Biochemist: The target is a bacteriophage protein from Burkholderiaceae, possibly a single domain of it: MPRRPEVIIKQARERIERIRETLNAIDYLCSGTLLERMKVCGKPGCRCAQDPDARHGPYYEWGHMKGGKLVHRTVSPKQAAVLRHAIANYRKAKKLMQEWEDETERLIDAEAPRKP

The starting design is a 77-residue minibinder: GYKLSKKQKEFLEDGVEQSFEMEEQGASLSEFKEFFNHIKEIAQDYFPPEEFKEILIEFYKENGKKIPKKLEKVLSQ

Co-folded model of the target and the binder:
Amino acid sequence: MPRRPEVIIKQARERIERIRETLNAIDYLCSGTLLERMKVCGKPGCRCAQDPDARHGPYYEWGHMKGGKLVHRTVSPKQAAVLRHAIANYRKAKKLMQEWEDETERLIDAEAPRKP
Amino acid sequence: GYKLSKKQKEFLEDGVEQSFEMEEQGASLSEFKEFFNHIKEIAQDYFPPEEFKEILIEFYKENGKKIPKKLEKVLSQ
């Protein structure tokens, strides 16, 4: 019940084209994570050090790899919204690239050997 | 099994995803120690601090995700 090679190749090409179209529609792309946190300010006498409910925030932190190191950066709420979108796109793109590799392997396996 | 709120789940998902990006880019054991200490500090907003380590380990397991080896080493300490 194995499919014929020409069917496998055709279907792999069609899936690759849909993957390529989806990737082409991505606008913003950032790796990393976006974490929401509360902080104490460090000022003497501020209630935030004594009362967890008085902590300052929320703050948004973008964590990402830069030059082989994990770096963190506090961002504004407006920047966080853009980053949340861009990070979701990155994760979608990674998944699509893996699917693209899988389909390419399927096509390669179905190709008949050829003489140059 | 924990019943996770949306924010708790998102926090854990982000941590798990960051750990994979670190593994893919060859992050050192030291970087994984810093990563874990950092997310543990933030986790106080989401989880009891004494439970966070076990919650994180179980989250990887329940989602069929493999803990990066260097992070697994950090978590075993």

Where do they meet?

Structural biologist: All the structures are predicted, and the binding outcomes are computed from their interfaces, not measured. Two binder helices lie across the target's strands, covering Thr33, Leu35, Met65 and Leu70. Around this patch are charged target residues, including Glu36, Arg37, Arg55, Arg91 and Lys94. Each mutant is compared with the working design, the best one so far.

Biochemist: What does E41A do to the starting design?

Structural biologist: It is predicted to diminish binding. Glu41, on the binder's second helix, forms a salt bridge with target Arg37, which alanine cannot do. That may be the cause, but the mutant cannot be placed reliably on the target.

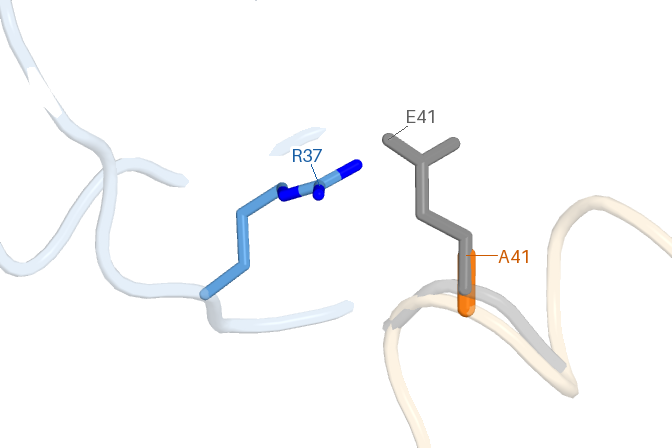
E41A beside target Arg37, with the old side chain gray, the new one orange and the target residue blue. Only one of the repeated predictions is pictured each time, with dashes for its possible hydrogen bonds; the text follows the consensus of the predictions, so the two can differ.

Biochemist: How about E31L, H38W and E41D together?

Structural biologist: This mutant ranks better and becomes the working design. On the second helix, Trp38 keeps histidine's contacts with target Glu61 and His72 and spreads over Thr33, Leu35, Trp62 and Gly63. Binder Leu31 trades a hydrogen bond to the target's Leu70 backbone for packing against Met65 and Leu70, while Asp41 preserves the bridge to target Arg37. More buried nonpolar surface probably helps, though no single edit can take the credit.

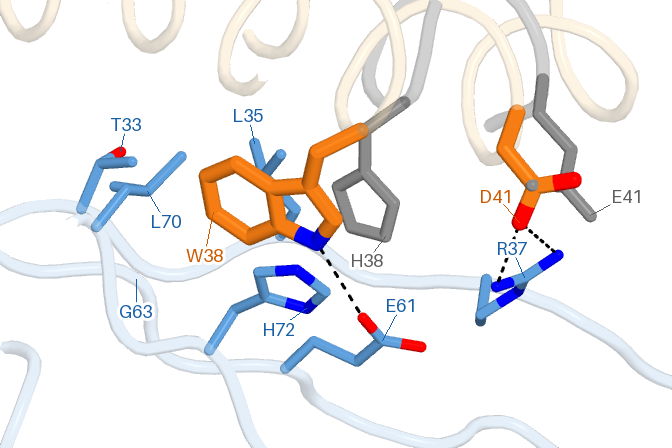
H38W and E41D, with target Thr33, Leu35, Arg37, Glu61 and His72.

Biochemist: With those carried forward, what about Y46I?

Structural biologist: Predicted binding is weaker. Tyr46, on the second helix, hydrogen-bonds to the backbone of target Glu36, whereas the shorter isoleucine has no hydroxyl and only grazes that residue. Binder Asp45 also loses its hydrogen bond to the target's Met38 backbone.

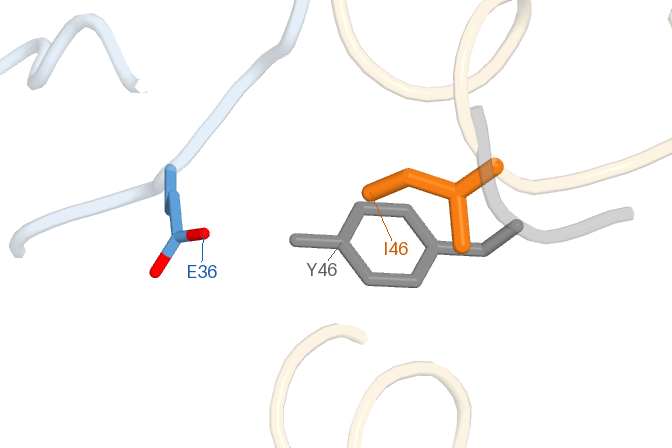
Y46I beside target Glu36.

Biochemist: And K7V, on the first helix?

Structural biologist: It ranks far worse. The binder's Lys7 pairs with target Glu36, while valine, short and uncharged, finds no lasting contact. The position seems to need lysine's reach and positive charge.

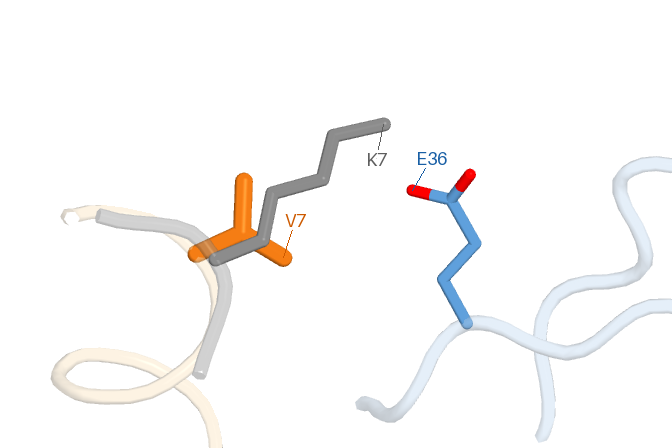
K7V beside target Glu36.

Biochemist: What happens with E17K, E21D and D41L?

Structural biologist: The mutant is a poorer predicted binder. Binder Glu17 rests against target Arg91, but Lys17 has no stable partner. Asp21 shifts its position's salt bridge from target Arg91 to Lys94, which binder Glu24 gives up. Leu41 cannot pair with target Arg37 and hardly reaches it. Any of these losses could contribute.

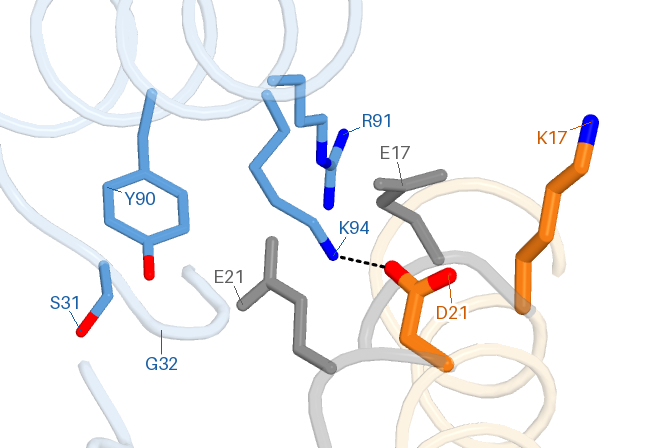
E21D and E17K, with target Tyr90, Arg91 and Lys94.

Biochemist: What about D41Y alone?

Structural biologist: Predicted binding is much weaker. Tyrosine lies against target Arg37 and hydrogen-bonds to it, but aspartate's salt bridge is gone, as is the one between binder Asp45 and target Arg55. Taken with the alanine and leucine mutants, this suggests that position 41 needs a negative charge.

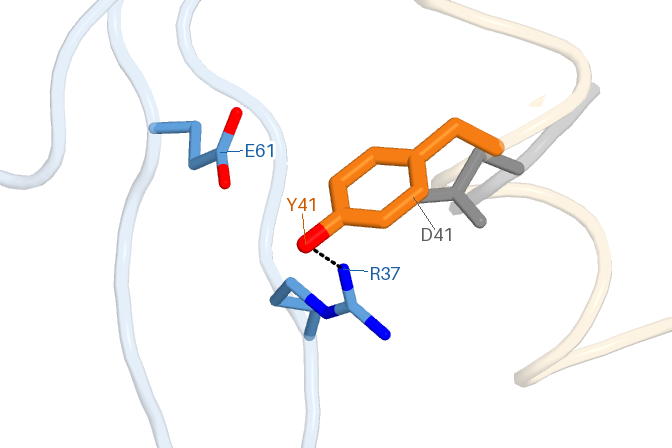
D41Y, with target Arg37 and Glu61.

Biochemist: How do F11H, I39V and D45H fare?

Structural biologist: Together they rank worse. His11 retains phenylalanine's contact with target Leu35 and adds a hydrogen bond to the Glu36 backbone, while binder Tyr46 loses its own. Val39 meets target Leu35 more fully than isoleucine does. His45 replaces the salt bridge to target Arg55 with a hydrogen bond and drops the bond to the Met38 backbone. The new contacts apparently do not repay the lost ones.

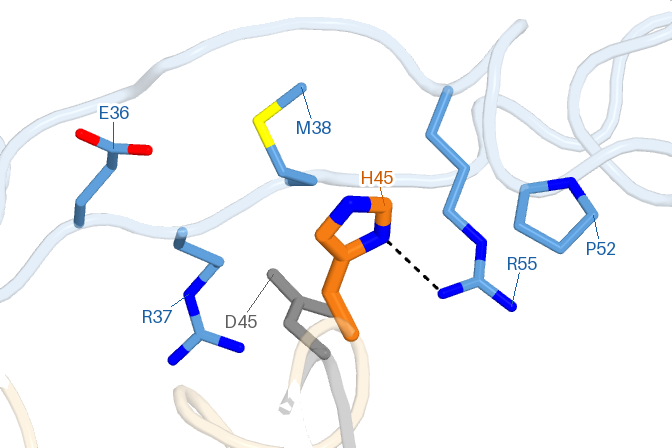
D45H, with target Arg37, Met38, Pro52 and Arg55.

Biochemist: And F11L, E21L and D45N?

Structural biologist: That mutant is expected to be a much weaker binder. Leu11 largely loses phenylalanine's hold on target Leu35. Leu21 exchanges a salt bridge with target Arg91 for contact with Tyr90. Asn45 keeps the bond to the target's Met38 backbone but, being neutral, loses the bridge to Arg55. Packing and charge change together, so their effects cannot be separated here.

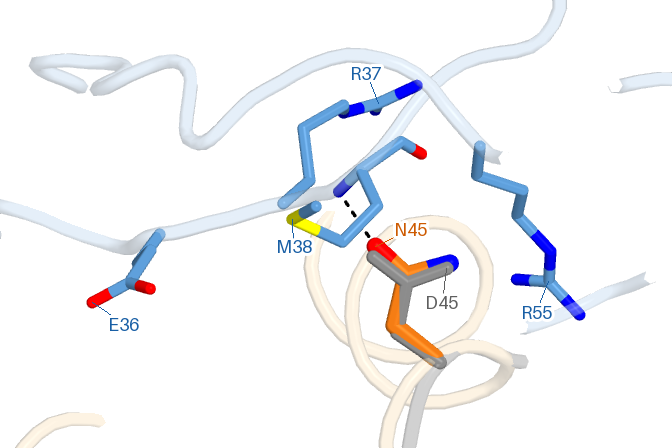
D45N, with target Glu36, Arg37, Met38 and Arg55.

Biochemist: What comes of Q18E, L31E and W38H?

Structural biologist: They rank far worse, and no dependable arrangement of the complex emerges. In the working design, binder Gln18 sits against target Gly32 and Thr33, while Leu31 and Trp38 cover the strands. Restoring the starting residues at 31 and 38 plausibly removes nonpolar packing, and a charge at 18 may be costly to bury.

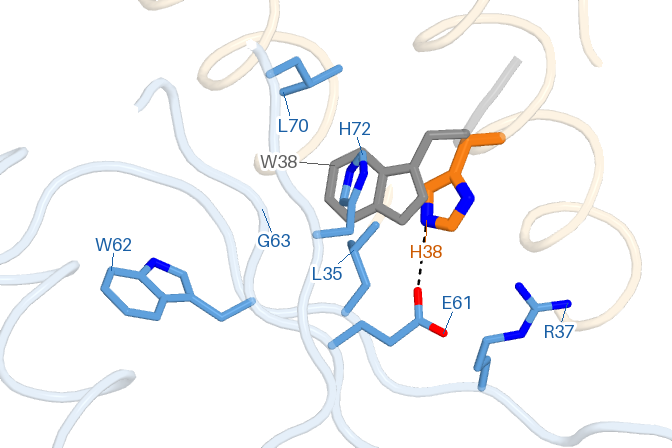
W38H, with target Leu35, Glu61, Trp62, Gly63 and His72.

Biochemist: What about E21Y, Q25M and W38E?

Structural biologist: This is a far poorer predicted binder, and its placement is also uncertain. The edits replace the binder's partners for target Arg91 and Met65, along with the broad Trp38 ring. Putting an acid where that ring meets target Leu35 and Glu61 looks unfavorable, but that is an inference.

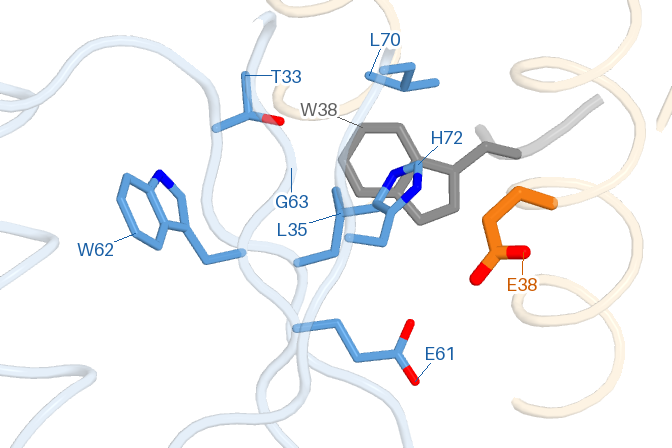
W38E, with target Thr33, Leu35, Glu61 and His72.

Biochemist: And F11M, D14N and E34N?

Structural biologist: They are predicted to diminish binding. Met11 only brushes target Leu35, where phenylalanine packs. Asn14 turns the salt bridge with target Arg91 into a hydrogen bond and adds another to the Leu34 backbone. Binder position 34 scarcely meets target Leu70 either way. The lost ring and the lost charge pair are both plausible causes.

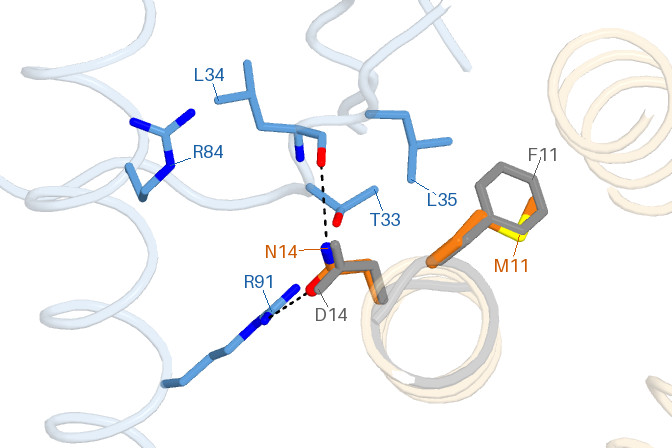
D14N and F11M, with target Leu34, Leu35 and Arg91.

Biochemist: How about F11R, Q25N and F35W?

Structural biologist: Predicted binding is weaker. Arg11 still lies against target Leu35, but brings a charge to a nonpolar contact. Shortening binder Gln25 to asparagine releases target Met65, which Trp35 now touches from the second helix. Several polar contacts appear elsewhere, so the contacts give no clear explanation.

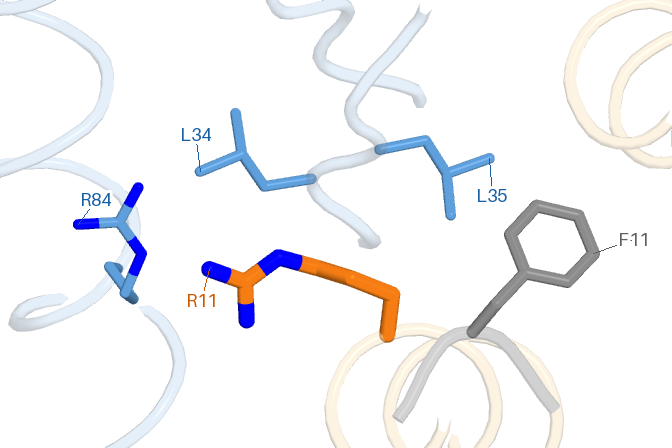
F11R, with target Leu34, Leu35 and Arg84.

Biochemist: What does I39R do?

Structural biologist: It ranks worse. Arginine reaches from the second helix to target Leu35, which isoleucine only skims, but binder Trp38 loses packing against target Thr33 and Glu61. A long, charged neighbor may disturb the way the tryptophan sits.

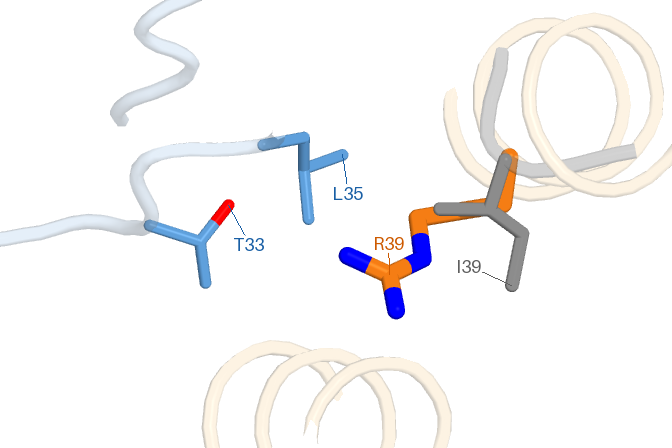
I39R, with target Thr33 and Leu35.

Biochemist: And E21L by itself?

Structural biologist: Predicted binding is about the same, and the working design keeps Glu21. Packing against target Tyr90 seems to offset the lost salt bridge with Arg91. This suggests that the large drop with F11L, E21L and D45N owes more to the other two edits.

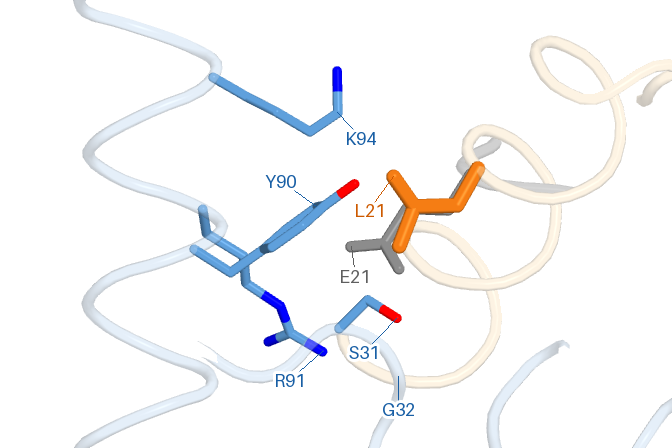
E21L, with target Gly32, Tyr90, Arg91 and Lys94.

Biochemist: What about I42L?

Structural biologist: It is expected to be a much weaker binder. Both side chains touch target Leu35, Arg37 and Glu61 from the second helix, so their partners do not explain it. Binder Trp38 does lose contact with target Thr33 and Trp62, hinting that isoleucine's branching helps seat the ring one turn away.

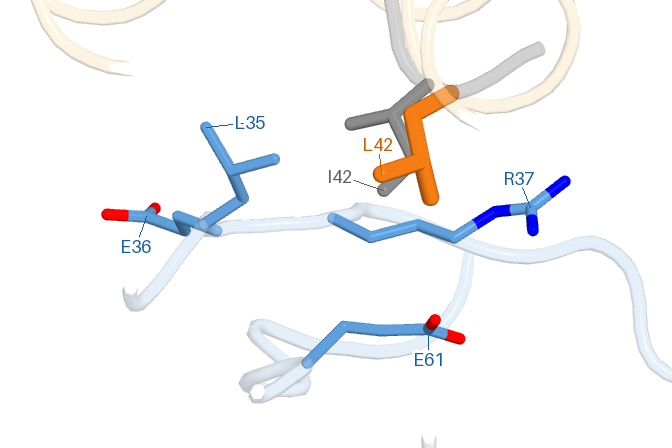
I42L, with target Leu35, Glu36, Arg37 and Glu61.

Biochemist: How does D14E fare?

Structural biologist: It is predicted to boost binding and joins the working design. On the first helix, Glu14 keeps aspartate's salt bridge with target Arg91, adds a hydrogen bond to Thr33 and rests against Thr33 and Leu35. The extra methylene apparently lets it reach the strand without sacrificing the charge pair.

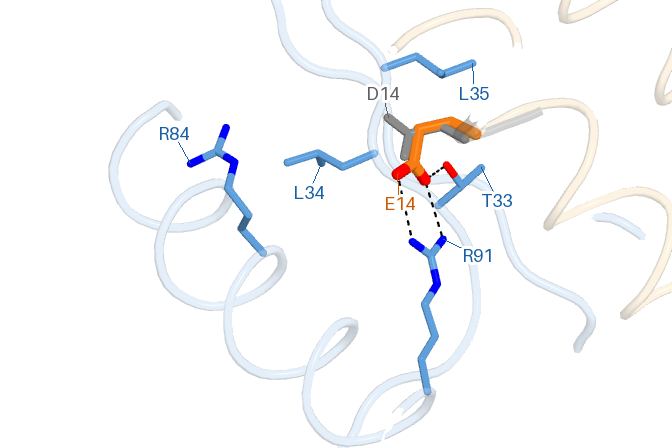
D14E, with target Thr33, Leu35 and Arg91.

Biochemist: And Q18L on that background?

Structural biologist: Predicted binding is stronger, so this edit is kept too. Binder Gln18 touches target Thr33, while Leu18 covers both Thr33 and Gly63. Glycine leaves room on the strand surface that a nonpolar side chain may fill well. Binder Met22 also gains contact with target Leu70, and binder Glu34 a hydrogen bond to target His72.

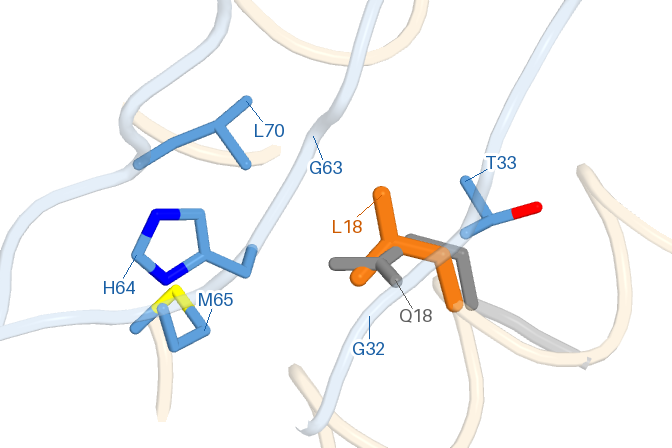
Q18L, with target Thr33, Gly63, Met65 and Leu70.

Biochemist: What happens with E14H, E34L and I42L?

Structural biologist: The mutant ranks worse. His14 hydrogen-bonds to the target's Leu34 backbone but loses the Arg91 bridge and the Leu35 packing. Leu34 gives up glutamate's bond to target His72 and most of its contact with Leu70. Leu42 keeps isoleucine's partners, yet binder Trp38 again loses packing, as it does with I42L alone.

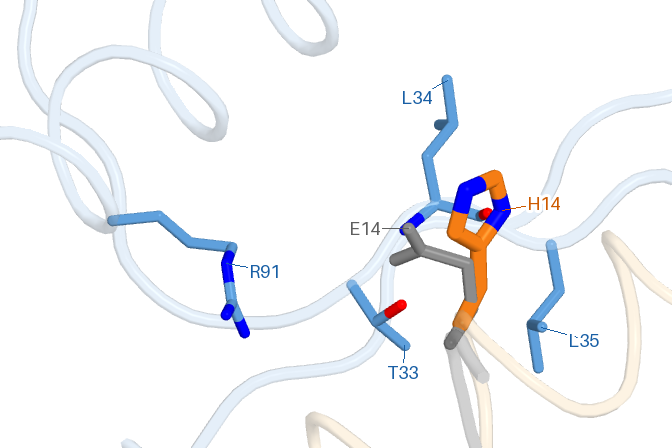
E14H, with target Thr33, Leu34, Leu35 and Arg91.

Biochemist: Which design is best overall?

Structural biologist: The one carrying D14E, Q18L, E31L, H38W and E41D. It ranks far better than the start, and its interface is predicted with confidence: GYKLSKKQKEFLEEGVELSFEMEEQGASLSLFKEFFNWIKDIAQDYFPPEEFKEILIEFYKENGKKIPKKLEKVLSQ

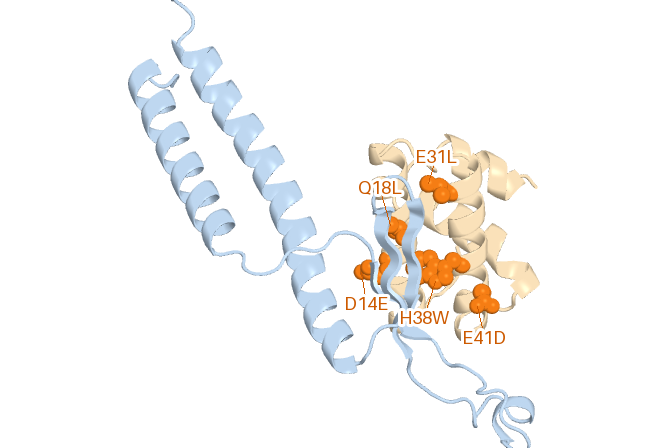
The final complex, with the target pale blue, the binder pale orange and the side chains that differ from the start as orange spheres.

Biochemist: So what does this target want from a binder?

Structural biologist: The predictions favor a closely fitted nonpolar center. That means binder Trp38 spread over the strands, Ile42 beside it, Phe11 on target Leu35, Leu18 over target Thr33 and Gly63, and Leu31 against target Met65. The evidence for positions 11, 31 and 38 comes only from combined edits.

Around that center they favor complementary charges: binder Lys7 for target Glu36, and binder Glu14, Asp41 and Asp45 for target Arg91, Arg37 and Arg55, respectively. Binder Tyr46 adds a hydrogen bond to the target's backbone, while position 21 accepts either glutamate or leucine.

They disfavor neutralizing the charges at 7, 14, 41 and 45, shrinking the aromatic side chains, and placing charge in the nonpolar center. Shape appears to matter as well, since even leucine in place of Ile42 carries a large predicted cost.